An arginine on a helix near the start of the target chain offers a binder two things at once: a positive tip to pair with and a long stem to lean against. The target is ATP synthase F1 subunit delta from Flammeovirgaceae.

Target sequence: MSAQSRVAVRYADALMSIAKEQNTLDAIRDNMEDIHDTISGSRELKTLLKSPIVPSEKKQNILDALFAEKVNPVVKNLLALLCDKDRTEVLDAIAVSYIEKYRNLNGIQKAIVVTAIELDEEMRADFVNKVKEISGKDKVELTSLVDSSIIGGYILTVDDREIDASISSKFRALRRELVA

Starting minibinder, 66 residues: DEDEDEDLIEILVYLLQEPYEELIEEVKKGGNGKISKDKLKKVAKKFYKMVRRIYENIRRKRRRRR

Co-folded model of the target and the binder:
Amino acid sequence: MSAQSRVAVRYADALMSIAKEQNTLDAIRDNMEDIHDTISGSRELKTLLKSPIVPSEKKQNILDALFAEKVNPVVKNLLALLCDKDRTEVLDAIAVSYIEKYRNLNGIQKAIVVTAIELDEEMRADFVNKVKEISGKDKVELTSLVDSSIIGGYILTVDDREIDASISSKFRALRRELVA
Amino acid sequence: DEDEDEDLIEILVYLLQEPYEELIEEVKKGGNGKISKDKLKKVAKKFYKMVRRIYENIRRKRRRRR
């Protein structure tokens, strides 16, 4: 585990423990998701948060404008603390770590499904049920992605395990047997 | 570890500023809008206990190796 990952986990542990004490687990999870989504959607923000030459005051002004009115006071204090300590580069890692701890605490199984075409509501429900059966958990957070290169079928990822039921995988395996 | 523990305590104190301010305001509403040294000492003791409780809970989780 990198030094930055250890720092991020320390902050996420503090956030989680405070959220339990204050009964704000869900509110802070929503704040962390908003922060992560905003950073993921902006290369400029990522660069700014990592920059050692952008003044902390400017970073604080930008983070305040993006989040301060919308977030729990604890999260507002987190943003200020990271600016004061010149640690804003770990902000996204903190958010990701908290969300992961939140899922673990609440028994939420994360899963990713890749298909050749977009899922409709019925297909999405089927995959949610499949993930519940595989994991034994009652709650699922399913992310669906489209990749036409798999031709058909699906690739389902649960807990770092990948179930590759794609048509492209079948063709590759058959081709190897015929050529060998 | 001593640097990690100091950092963690500093993080908790910083993040919990609003609960401390709320404790002070509750005491001010119970009086004439001023806070005595005795009441301030009681507020500080309550805040310290809250920070200590949260810190100890985090330490217990870190000691569990699984």

That arginine is Arg10. The binder's first helix runs past it and across the target's nonpolar Ala14, Ile18, Leu78 and Leu81, while its second helix faces the target's polar Asp13, Ser17, Lys20 and Glu21. All structures and changes in binding here come from computation, not measurement. Each mutant is built on, and compared with, the parent sequence, meaning the best binder so far.

## Mutant 1

Problem: What do I11R and E18A do in the first helix?

Solution: The mutant ranks lower. Binder Ile11 normally nestles against target Arg10, Tyr11 and Leu81, and binder Glu18 hydrogen-bonds to target Asn77. The mutant cannot be placed reliably, so repulsion between the new arginine and Arg10 is only a plausible cause.

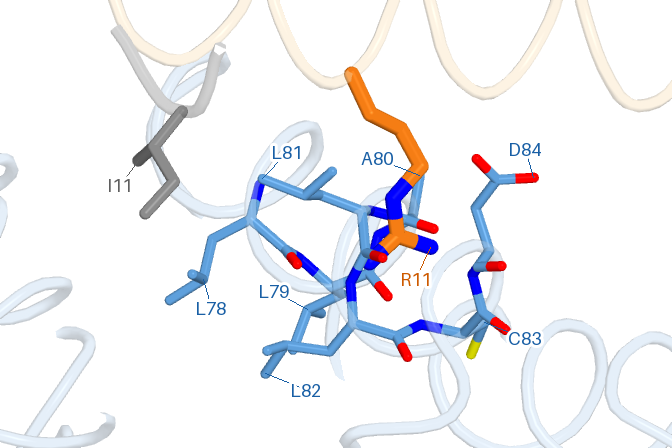
I11R laid onto the parent's pose near target Leu78, Leu81 and Asp84, with the old side chain gray, the new one orange and the target blue. Here and below, any dashes link polar atoms that lie close in one sampled model; only those that persist from model to model count as bonds in the text.

## Mutant 2

Problem: How does the binder fare with L12E and I58K, one in each helix?

Solution: It is a poorer predicted binder, with no dependable pose. In the parent sequence, Leu12 covers target Ala14 and Ile18, and Ile58 rests on target Asp13 and Ser17. Burying a charge at either spot may be costly.

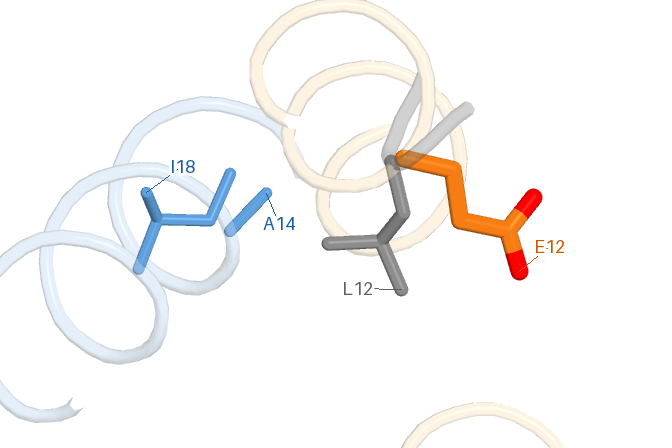
L12E overlaid on the parent's pose, beside target Ala14 and Ile18.

## Mutant 3

Problem: What follows from P19S alone, in the first helix?

Solution: The mutant ranks higher and becomes the parent sequence. Proline only grazes target Gln22, whereas serine hydrogen-bonds to it. That bond probably outweighs the packing that binder Glu4 and Asp7 lose against target Arg10.

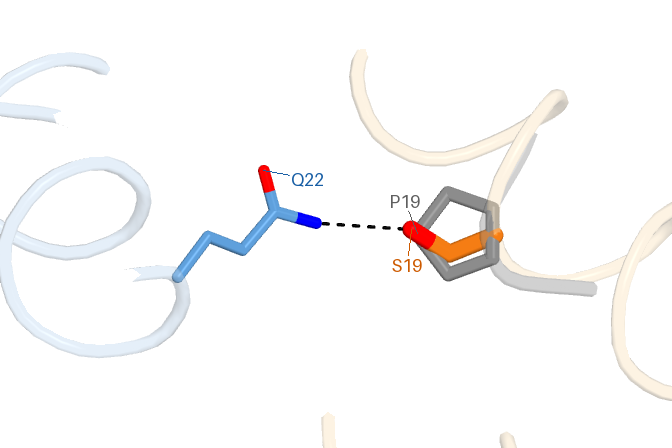
P19S beside target Gln22.

## Mutant 4

Problem: What if I11R is combined with R53N, I58V and R62M in the second helix?

Solution: By the model, binding is far less likely. The replacements alter two packing isoleucines and remove the salt bridges from binder Arg53 and Arg62 to target Glu21 and Asp13, respectively. No trustworthy pose emerges, and the four effects cannot be separated.

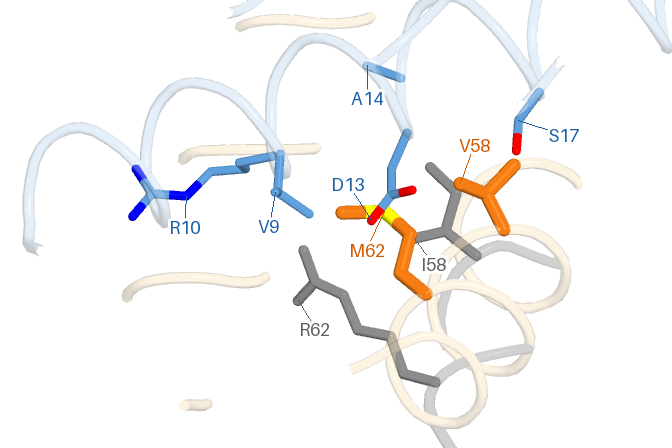
I58V and R62M overlaid on the parent's pose, near target Arg10, Asp13 and Ser17.

## Mutant 5

Problem: Where do E4Q, D7T, L15K and R65M leave the design?

Solution: It ranks far lower, and its placement is uncertain. Binder Leu15 lies against target Ile18, Asn77 and Leu78, a largely greasy spot that probably suits lysine badly. Losing the salt bridge from binder Asp7 to target Arg10 may also count.

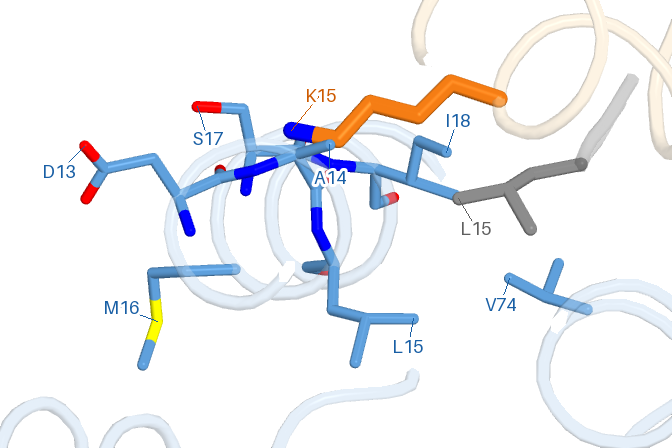
L15K overlaid on the parent's pose, near target Ala14, Ile18 and Val74.

## Mutant 6

Problem: How do K46V and I54S play out in the second helix?

Solution: They make a much poorer predicted binder. Binder Lys46 has no lasting target contact, while Ile54 touches target Ser17, Ile18 and Glu21. Lost packing could matter in this background, as could valine's weak helix preference, but there is no reliable pose to consult.

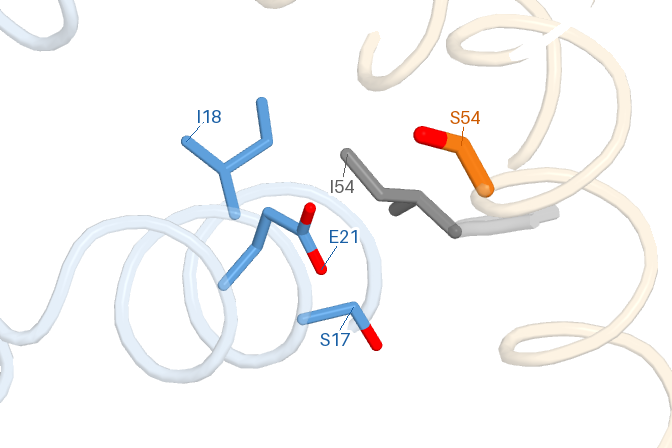
I54S overlaid on the parent's pose, near target Ser17, Ile18 and Glu21.

## Mutant 7

Problem: What happens when N57E and R62E add two acids to the second helix?

Solution: The result is a better predicted binder, and both are kept. Binder position 57, previously without a steady partner, forms a salt bridge with target Lys20. Binder position 62 switches its bridge from target Asp13 to Arg10. Both acids find a positive neighbour, though their separate contributions are unknown.

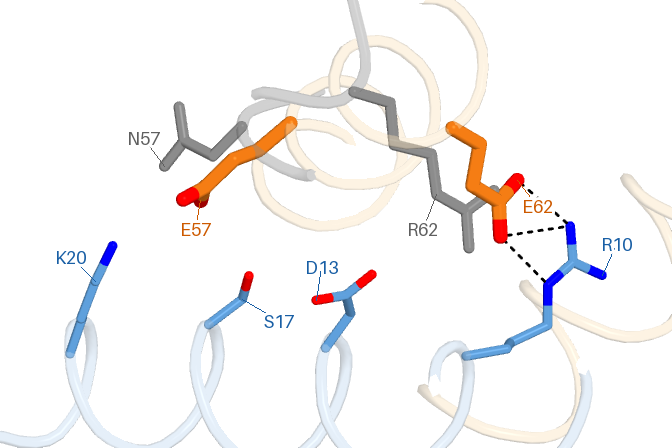
R62E and N57E with target Arg10, Asp13, Ser17 and Lys20.

## Mutant 8

Problem: What comes of replacing two first-helix tyrosines, with Y14V and Y20L?

Solution: The model finds binding more likely, so both carry forward. Binder Tyr14 spans target Asn77, Ala80 and Leu81 and hydrogen-bonds to Asp84. The smaller valine keeps the Leu81 contact and makes a backbone hydrogen bond with Asn77. Binder position 20 makes no steady contact either way, and the contacts do not clearly explain the gain.

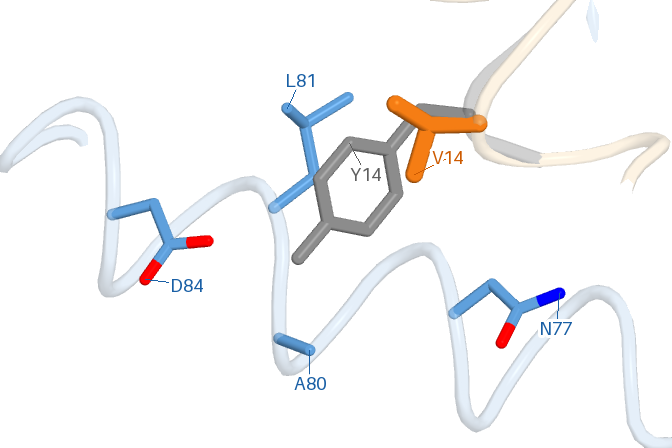
Y14V with target Asn77, Ala80, Leu81 and Asp84.

## Mutant 9

Problem: What is the effect of removing two second-helix charges, with K61T and E62Q?

Solution: The mutant ranks lower. Threonine ends the like-charge encounter between binder Lys61 and target Lys20, but glutamine gives up the salt bridge to target Arg10 and merely brushes Asp13. The lost attraction seems to matter more than the relief.

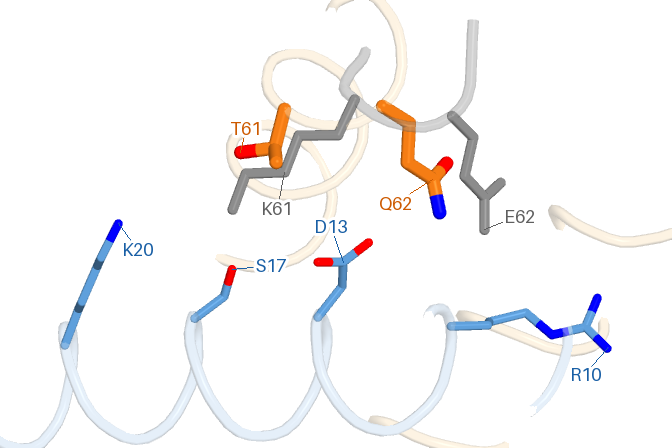
K61T and E62Q with target Arg10, Asp13 and Lys20.

## Mutant 10

Problem: How does E18G fare by itself?

Solution: The ranking is about the same, and the parent sequence stays. Binder Glu18 leans on target Pro73 and hydrogen-bonds to Asn77, while glycine hardly reaches Asn77. Those contacts appear dispensable.

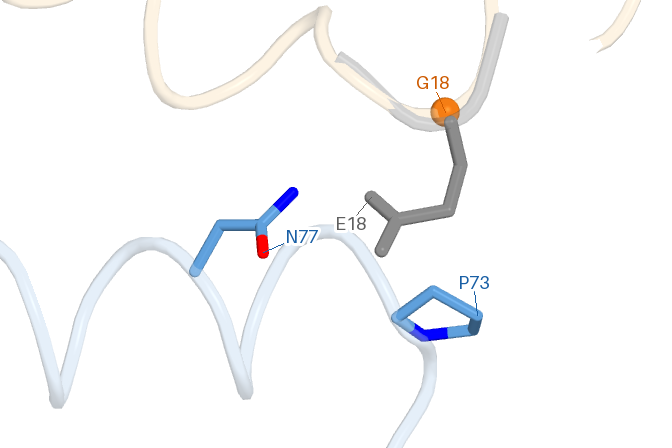
E18G beside target Pro73 and Asn77.

## Mutant 11

Problem: What about V14S together with K61Y?

Solution: This is a far poorer predicted binder. Binder Ser14 keeps valine's contacts, and Tyr61 meets target Asp13 and hydrogen-bonds to Lys20, ending a like-charge pairing. Binder Asp7 does lose its bridge to target Arg10, but the local contacts leave so large a drop unexplained.

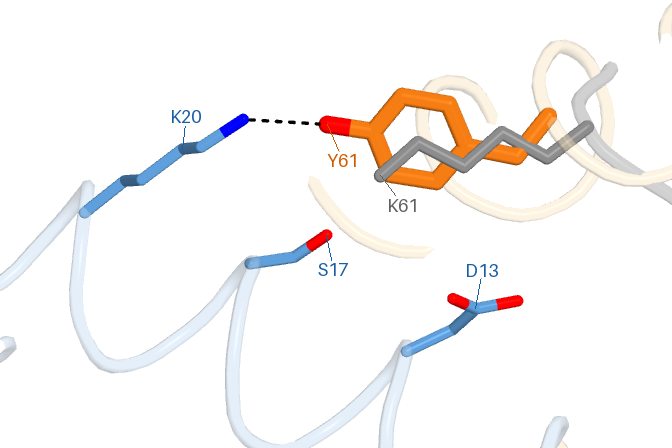
K61Y with target Asp13, Ser17 and Lys20.

## Mutant 12

Problem: How does the first helix take L16A and E18K?

Solution: Predicted binding is essentially level, and neither is kept. Binder Ala16 nearly lets go of target Ile18, and binder Lys18 trades target Pro73 and Asn77 for a faint touch on Gln22. The binder's Leu15 shifts its contacts toward target Ala14 and Leu15, which may compensate.

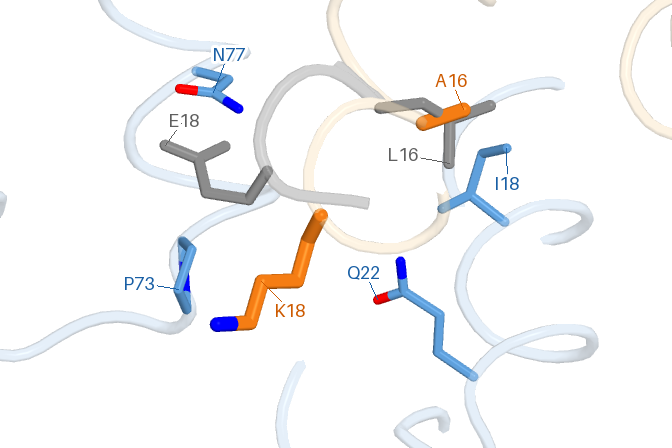
E18K and L16A with target Ile18, Gln22, Pro73 and Asn77.

## Mutant 13

Problem: What do E4R, L8F, I11E and V14Q do to the opening loop and first helix?

Solution: The mutant ranks far lower and has no convincing pose. In the parent sequence, Glu4, Leu8 and Ile11 all touch target Arg10, and Ile11 and Val14 cover target Leu81. Every mutant lacking Ile11 has dropped, which suggests its nonpolar bulk matters, though it never changes alone.

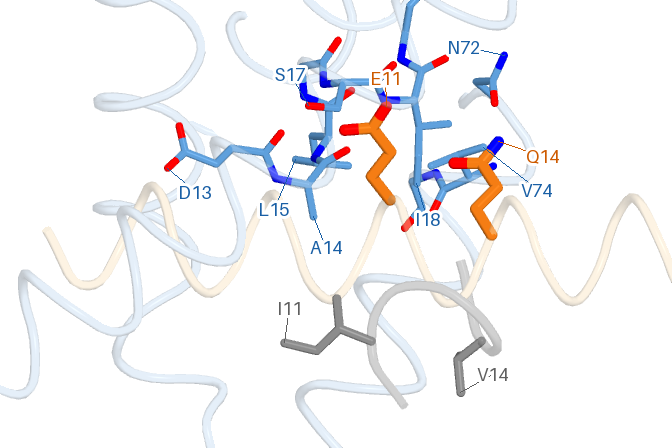
I11E and V14Q overlaid on the parent's pose, near target Ala14, Ile18 and Val74.

## Mutant 14

Problem: What if E18G is paired with E62L?

Solution: Binding becomes much less likely, by the model. Glycine again sheds the contacts with target Pro73 and, mostly, Asn77, and leucine cannot keep the salt bridge to target Arg10. Since E18G alone is neutral on this parent sequence, E62L is the likely cause.

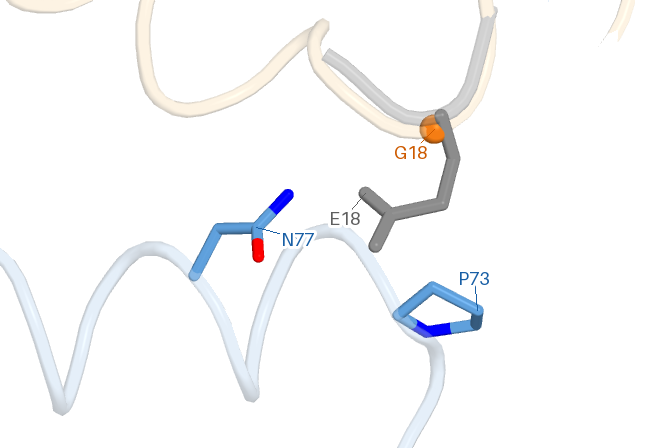
E18G with target Pro73 and Asn77.

## Mutant 15

Problem: How do D7E, E18G, R53H and I54S work out across both helices?

Solution: The mutant ranks higher, and all four enter the parent sequence. Binder Glu7 keeps the bridges to target Arg10 and Arg87, and binder Asp5 gains one to Arg10. Binder His53 swaps a salt bridge with target Glu21 for packing and a hydrogen bond, while binder Gly18 only skims target Asn77.

Binder Ser54 gives up packing on target Ile18 and hydrogen-bonds to Ser17. I54S is also part of the much poorer mutant 6, so its company evidently matters, and no single replacement earns the credit.

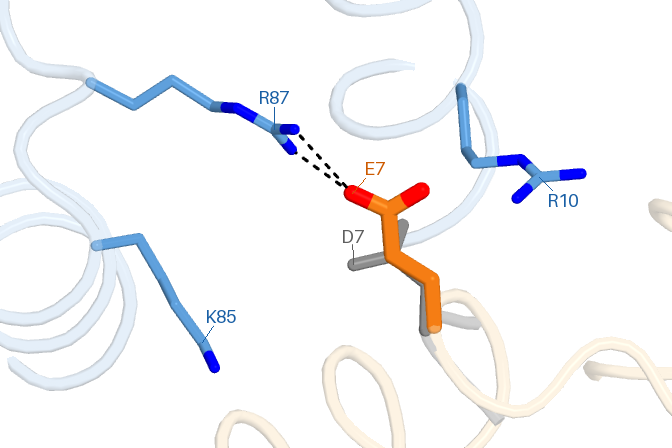
D7E with target Arg10, Lys85 and Arg87.

## Mutant 16

Problem: What results from two nonpolar replacements, E7M and R65V?

Solution: They give a poorer predicted binder. Binder Met7 lies against target Val7, Arg10 and Tyr11 but forfeits the bridges to Arg10 and Arg87. Binder Val65 loses arginine's bridge to target Asp13. The added packing apparently does not repay the missing charge pairs.

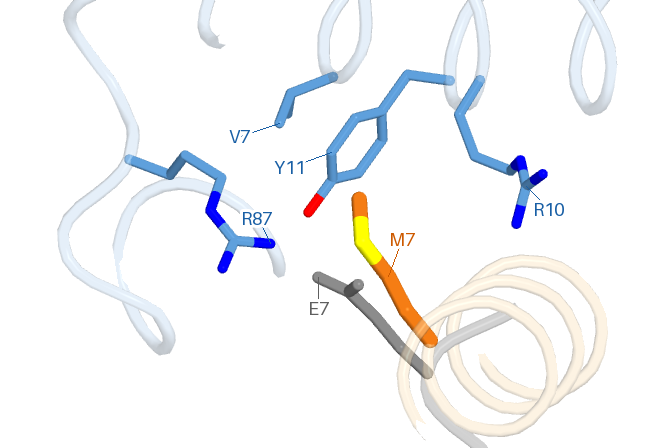
E7M with target Val7, Arg10, Tyr11 and Arg87.

## Mutant 17

Problem: Where do L15I and D38E, one in each helix, place the design?

Solution: It ranks far lower. Binder Ile15 still touches target Ile18, Val74, Asn77 and Leu78 and adds Ala14, but the backbone hydrogen bond to Asn77 disappears. Binder position 38 has no steady target contact, so suspicion falls on isoleucine, whose branch next to the backbone may disturb the fit.

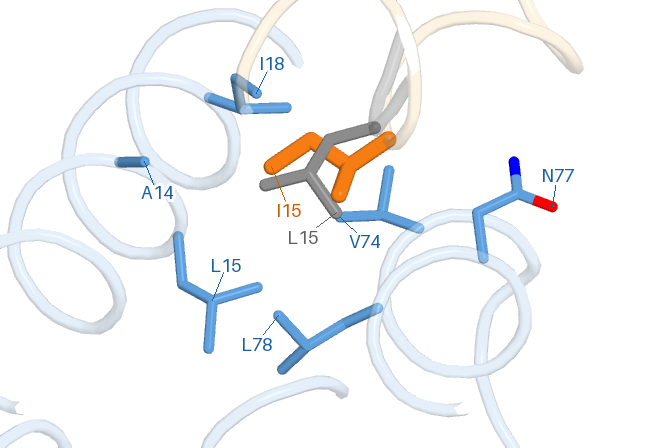
L15I with target Ala14, Ile18, Val74, Asn77 and Leu78.

## What the target wants

The best design is mutant 15, a far better predicted binder than the start. It carries D7E, Y14V, E18G, P19S, Y20L, R53H, I54S, N57E and R62E.

Final sequence: DEDEDEELIEILVVLLQGSLEELIEEVKKGGNGKISKDKLKKVAKKFYKMVRHSYEEIRRKERRRR

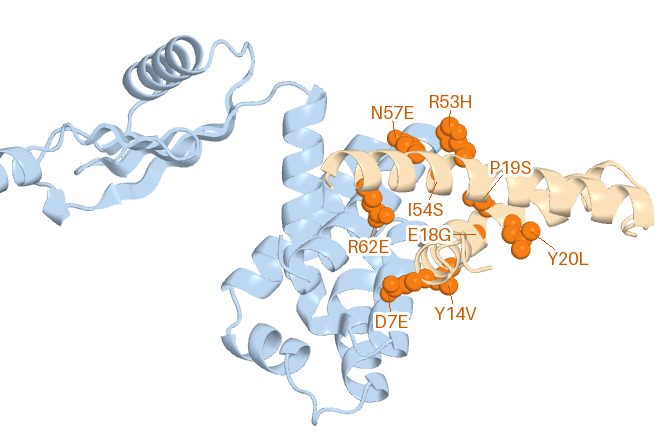
The final complex, with the target pale blue, the binder pale orange and side chains that differ from the start as orange spheres.

The predictions favor a nonpolar face on the binder's first helix. Its Ile11, Leu12, Val14 and Leu15 cover target Tyr11, Ala14, Ile18, Leu78 and Leu81, and positions 14 and 15 add backbone hydrogen bonds to target Asn77.

Around that face, they favor acids: binder Glu7 and Glu62 for target Arg10, and binder Glu57 for target Lys20. Binder Ser19 supplies a hydrogen bond to target Gln22, and binder His53 and Ser54 do the same for target Glu21 and Ser17. Binder position 18 is tolerant.

Most replacements come in groups, so the cautions are inferences. The predictions argue against charges at binder positions 11, 12 and 15, against even isoleucine at 15, and against neutral side chains in place of the acids at 7 and 62.